Side chains at the interface of a minibinder and a tail fiber protein

The target is a tail fiber protein, or possibly one domain of it: MTIFIIDGTNPIMDAVGDQPTERSITLQNKGLSDITEPFTQVLVQAGQKVTFTLIGDEAHKQLLDNLDQINGLKGNVLQIVPTEAEEPTVPASGL

The starting design is a minibinder of 86 residues: SMLRRYTRETRGYVNGRRFDDALRTIEMAKAHVKKHGLPDDFYKAFNFLKSLVQQYRVAVNNGDDKQRRQAFQDINDIMDALLAAA

The site on the target combines a helical stretch (Q62, D65, N66, Q69, I70, L73 and K74) with neighbouring strand residues (T36 and Q41) and loop residues (D34, P38 and F39). The binder meets it with helices 3 and 4. All structures and binding effects described here come from computation, and none is an experimental finding. Each candidate makes one swap in the best design so far and is compared with that design.

The first candidate, F48I, brings a large loss in predicted affinity. In the starting design, F48 on binder helix 3 lies against target P38, N66, Q69 and I70, spanning the loop and the helix. With isoleucine, no reliable bound arrangement is predicted. A smaller, branched side chain probably cannot cover the surface that the flat ring does.

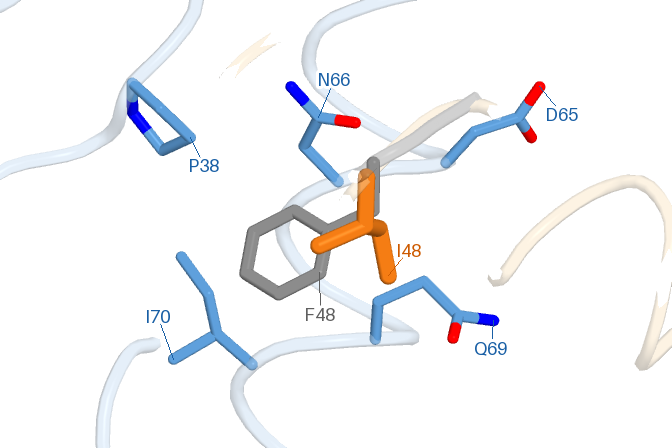
F48I laid onto the earlier design's pose, with the old side chain gray, the new one orange, and target P38, D65, N66, Q69 and I70 blue. These views use one predicted model apiece and draw its polar contacts as dashes; some don't hold up in repeat predictions, and the text doesn't count them.

Judged against the starting design, L52M greatly weakens predicted binding. Binder L52, one turn along from F48, rests on target P38, and the methionine variant cannot be placed on the target with confidence. Both side chains are hydrophobic, so the difference may lie in methionine's greater length and flexibility.

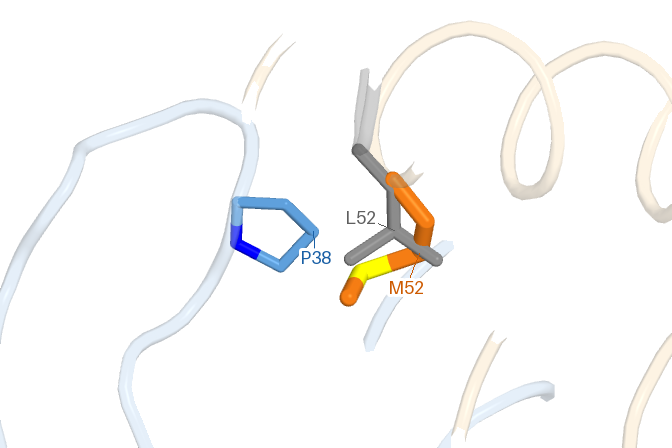
The binder's L52M swap beside target P38.

For K44R, the computed verdict is worse binding. K44 on binder helix 3 lies against target D65 and Q69. Arginine stays against D65 and forms salt bridges with target D65 and D68, but leaves Q69. Added charge pairs evidently do not guarantee a better design.

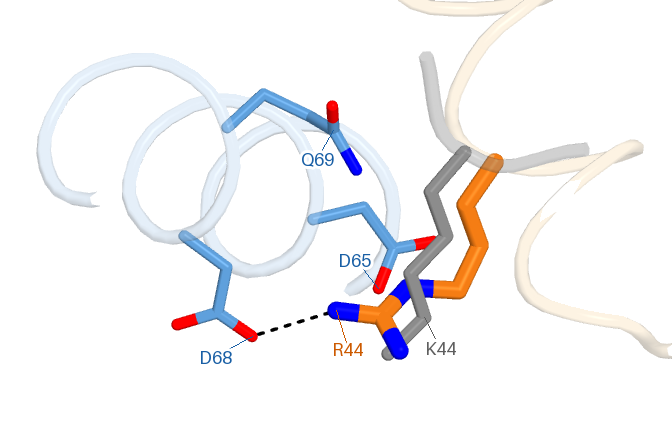
K44R with target D65, D68 and Q69.

The L52I candidate is predicted to perform far worse than the starting design. Leucine's contact with target P38 gives way to a complex too uncertain to interpret. Isoleucine has the same size as leucine but branches closer to the backbone, so this result and the methionine one together suggest that shape matters here.

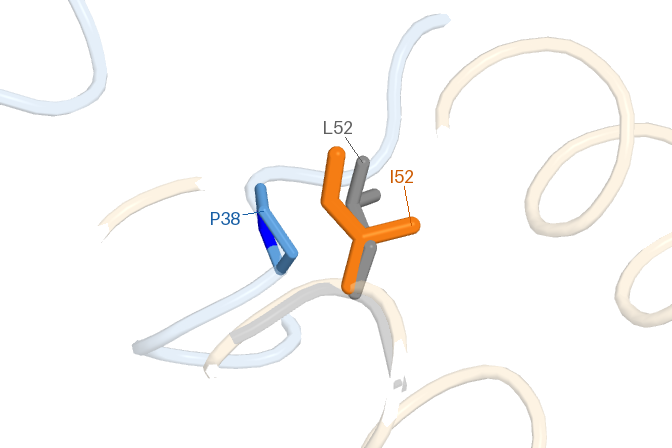
L52I shown next to target P38.

Swapping D74E costs a great deal of predicted affinity. D74 on binder helix 4 forms a salt bridge with target K74. Glutamate keeps the charge and adds one methylene group, yet yields no trustworthy pose. The pairing may depend on the shorter reach of aspartate.

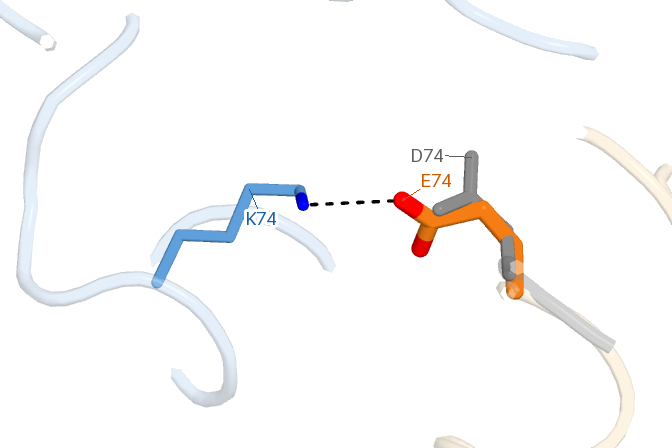
The binder's D74E swap and target K74.

Relative to the starting design, Q67L greatly improves predicted binding. Q67 on binder helix 4 touches target T36 and hydrogen bonds to it, while leucine keeps only the packing. Threonine has a methyl group that a nonpolar neighbour can cover, although these contacts alone do not explain so large a gain. Q67L is carried forward in the best design so far.

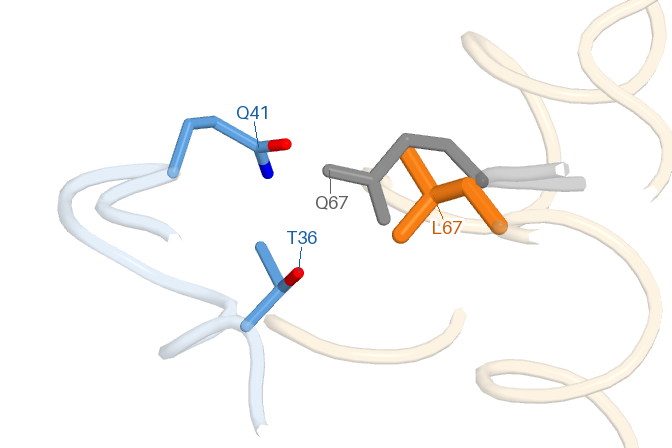
Q67L with target T36 and Q41.

The modelled verdict on K44T is much worse binding. In the best design so far, binder K44 lies against target D65 and forms a salt bridge with it. Threonine holds no consistent contact, and the binder sits differently on the target. Since arginine also falls short, lysine's particular reach and shape probably count along with its charge.

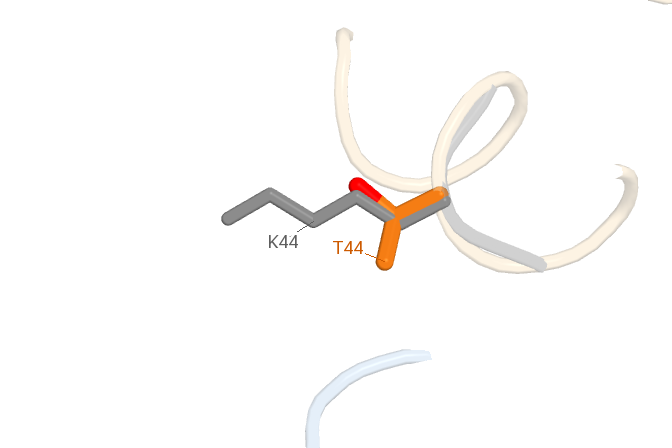
K44T with the old binder laid onto the new pose and no target residue close enough to draw.

In the predictions, the Q55K candidate performs far below the best design so far. Q55 on binder helix 3 leans on target P38, whereas lysine finds no lasting partner and the pose changes. A positive charge may be hard to accommodate beside a proline ring, which offers nothing to balance it.

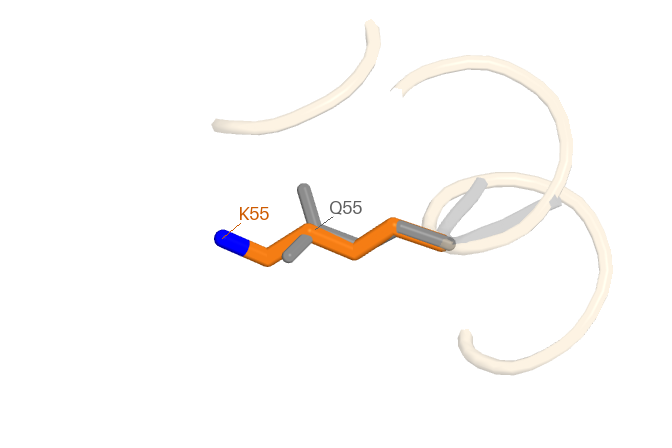
Q55K, showing the old binder laid onto the new pose, with no target residue within drawing distance.

With D77Y, predicted affinity drops sharply. Aspartate and tyrosine both contact target L73 from binder helix 4, so the contacts do not account for the loss. An aromatic ring looks like a natural partner for leucine, but its bulk or the removal of the charge could be costly.

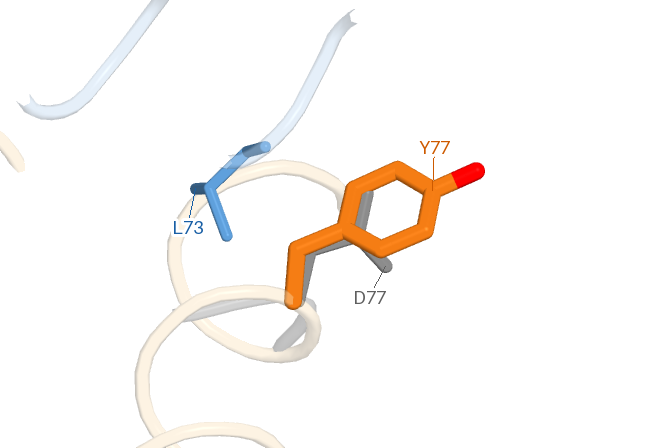
D77Y alongside target L73.

Compared with the best design so far, S51V greatly diminishes modelled binding. S51 on binder helix 3 sits against target P38 and F39 and hydrogen bonds to target N66. Valine retains only the P38 contact. It is bulkier and has no hydroxyl, which suggests that this spot suits a small polar side chain.

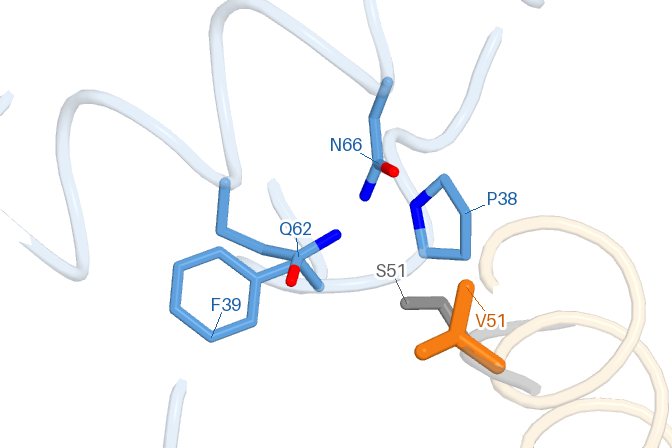
S51V among target P38, F39, Q62 and N66.

For A45K, the prediction is improved binding. A45 on binder helix 3 only grazes target Q69, while lysine is long enough to hydrogen bond to it. Binder D41 gains a hydrogen bond to the same residue. A glutamine amide can both donate and accept, so engaging it with two partners plausibly explains the gain. A45K is kept alongside Q67L.

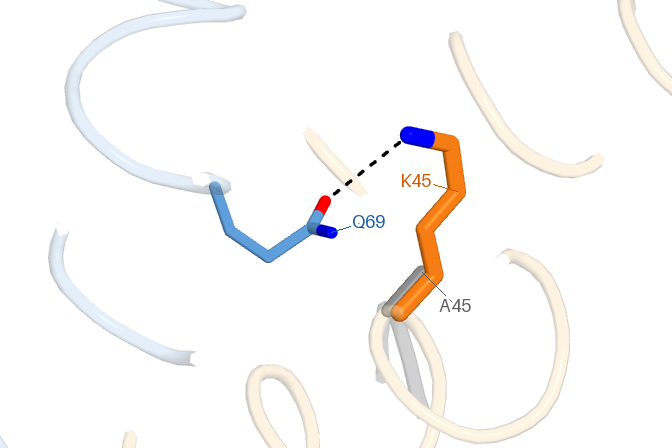
The binder's A45K swap near target Q69.

The A81V candidate is expected to perform on par with the best design so far. On binder helix 4, valine hardly reaches target L73, just like alanine. Elsewhere, binder F48 picks up a contact with L73, and binder D41 loses its hydrogen bond to target Q69. Position 81 appears peripheral, and alanine stays.

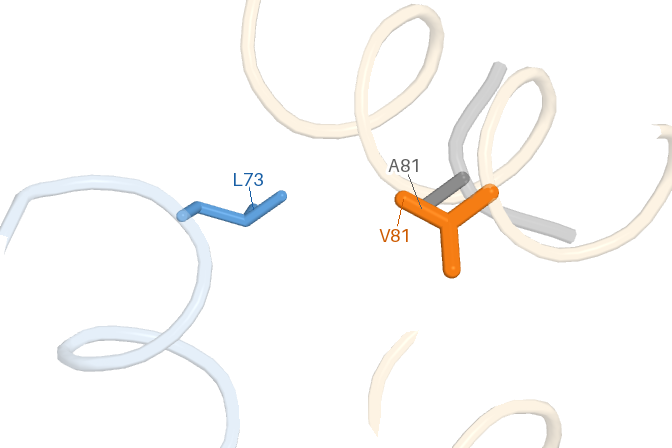
A81V shown with target L73.

The swap Q55L yields a gain in predicted affinity. Where glutamine touches only target P38, leucine lies across target T36, P38 and Q41, and binder S51 regains contact with target F39. Set beside the lysine result, this suggests that the strand and loop surface prefers an uncharged, hydrophobic cover. Q55L joins A45K and Q67L in the best design so far.

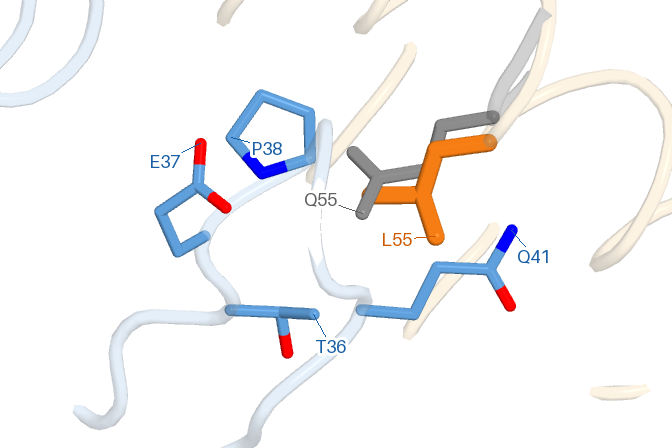
Q55L with target T36, E37, P38 and Q41.

Judged against that design, F48V weakens predicted binding. Valine still touches target N66 and Q69 but loses P38 and I70, the nonpolar partners of the ring. As with isoleucine, a short branched side chain seems unable to span the site.

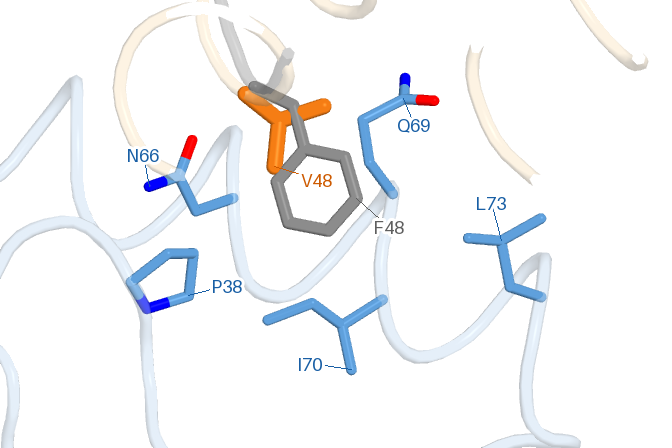
F48V amid target P38, N66, Q69, I70 and L73.

Computed binding holds about steady with V58N. Valine and asparagine alike make only glancing contact with target Q41 from binder helix 3. Polarity seems to matter little at this edge of the interface, and the swap is not kept.

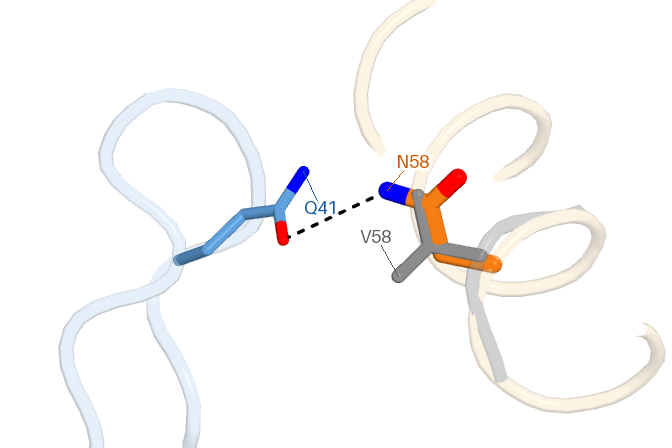
The binder's V58N swap beside target Q41.

The F48Y candidate is predicted to do about as well as the best design so far. Tyrosine preserves the contacts with target P38, N66, Q69 and I70, though binder D77 loses touch with target L73. This supports the inference that the aromatic ring is the useful feature, with the hydroxyl tolerated. Phenylalanine remains.

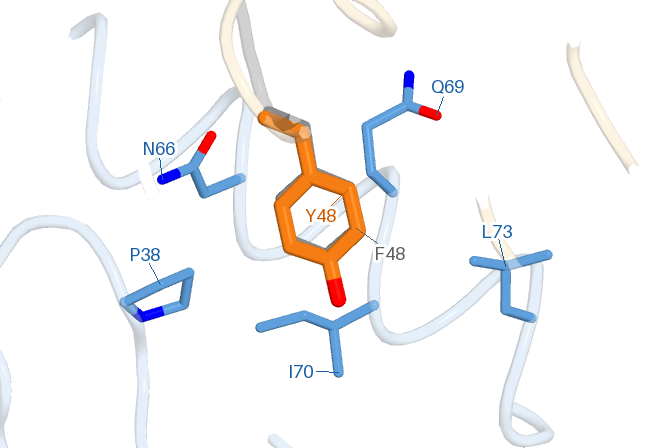
F48Y with target P38, N66, Q69, I70 and L73.

D41S leaves predicted affinity roughly unchanged. Aspartate on binder helix 3 hydrogen bonds to target Q69, and serine makes no persistent contact. That bond therefore looks dispensable, which suggests that the benefit of A45K owes more to the lysine itself. D41 is retained.

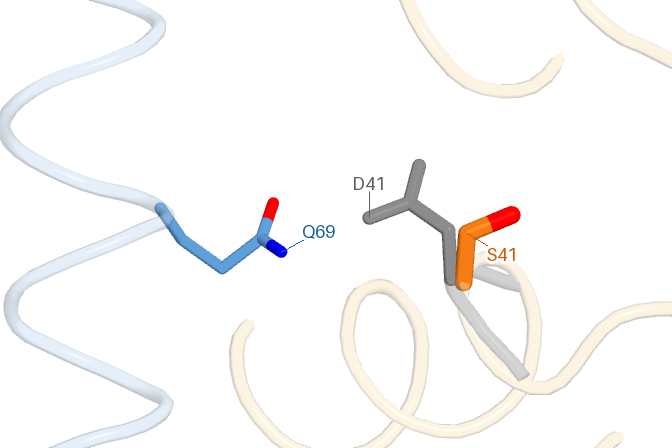
The binder's D41S swap and target Q69.

Set against the best design so far, L67E makes little difference to modelled binding. Glutamate keeps the packing against target T36 and adds a hydrogen bond to it, while binder N47 gains packing and a hydrogen bond with target Q62. Hydrophobicity thus cannot be the whole explanation for Q67L. Glutamate contacts T36 much as glutamine does, but in a binder that now carries K45 and L55, so the two are not directly compared. Leucine stays.

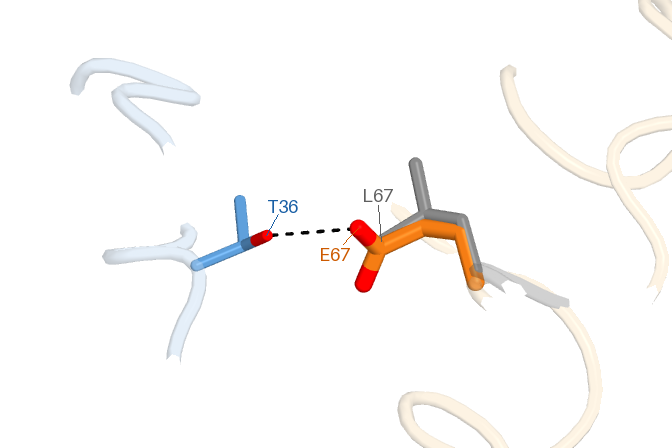
L67E next to target T36.

The predicted verdict on D41R is about the same binding. Arginine gives up the hydrogen bond to target Q69 and settles on no other partner. Binder N47 gains a hydrogen bond to target Q62, and target L73 gains contact with binder F48 while losing it with binder I78. Even a reversed charge is tolerated at position 41, and the swap is not carried forward.

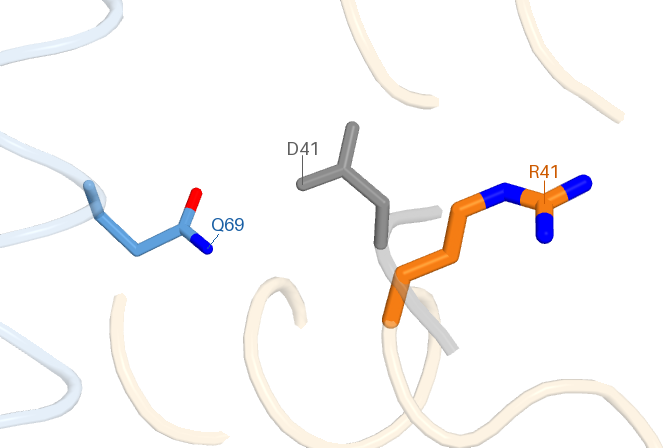
The binder's D41R swap near target Q69.

The best design overall carries A45K, Q55L and Q67L. Its interface is modelled with confidence, and it is predicted to bind far better than the starting design.

Its sequence is: SMLRRYTRETRGYVNGRRFDDALRTIEMAKAHVKKHGLPDDFYKKFNFLKSLVQLYRVAVNNGDDKLRRQAFQDINDIMDALLAAA

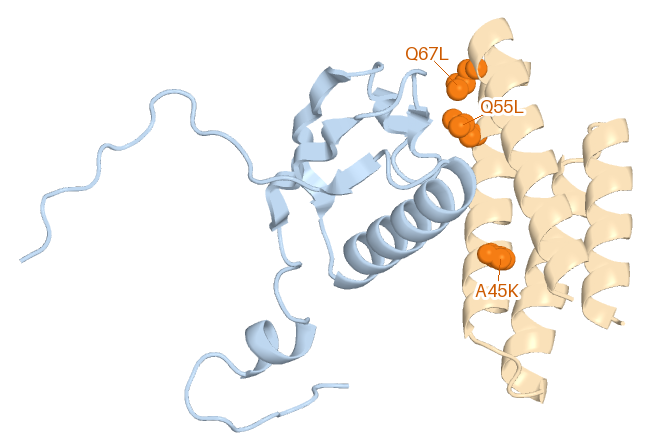
The whole final complex, with the target pale blue, the binder pale orange, and the side chains that differ from the start as orange spheres.

Against this target, the predictions favor a binder whose helix 3 surrounds target P38 with closely fitting side chains. That means an aromatic ring at binder position 48, reaching across to target N66, Q69 and I70, and a serine at 51 that hydrogen bonds to target Q62 and N66. It also means leucines at binder 52 and 55, the latter extending over target T36 and Q41. Along the target's helix, lysines are favored at binder 44, paired with target D65, and at binder 45, hydrogen bonded to target Q69.

On binder helix 4, the predictions favor aspartate at 74 opposite target K74 and aspartate at 77 beside target L73. At binder 67, facing target T36, leucine does far better than glutamine, and glutamate matches leucine in the improved design. Binder K66 forms a salt bridge with target D34 and binder I78 touches target L73, though no swap tests either. Binder positions 41, 58 and 81 tolerate the swaps tried.

The changes to avoid in the binder, according to the predictions, are small branched side chains at 48, valine at 51, lysine at 55, tyrosine at 77 and threonine at 44. Swaps that look conservative also deserve caution, since K44R, L52I, L52M and D74E each preserve the chemical class of the side chain and still lower predicted binding.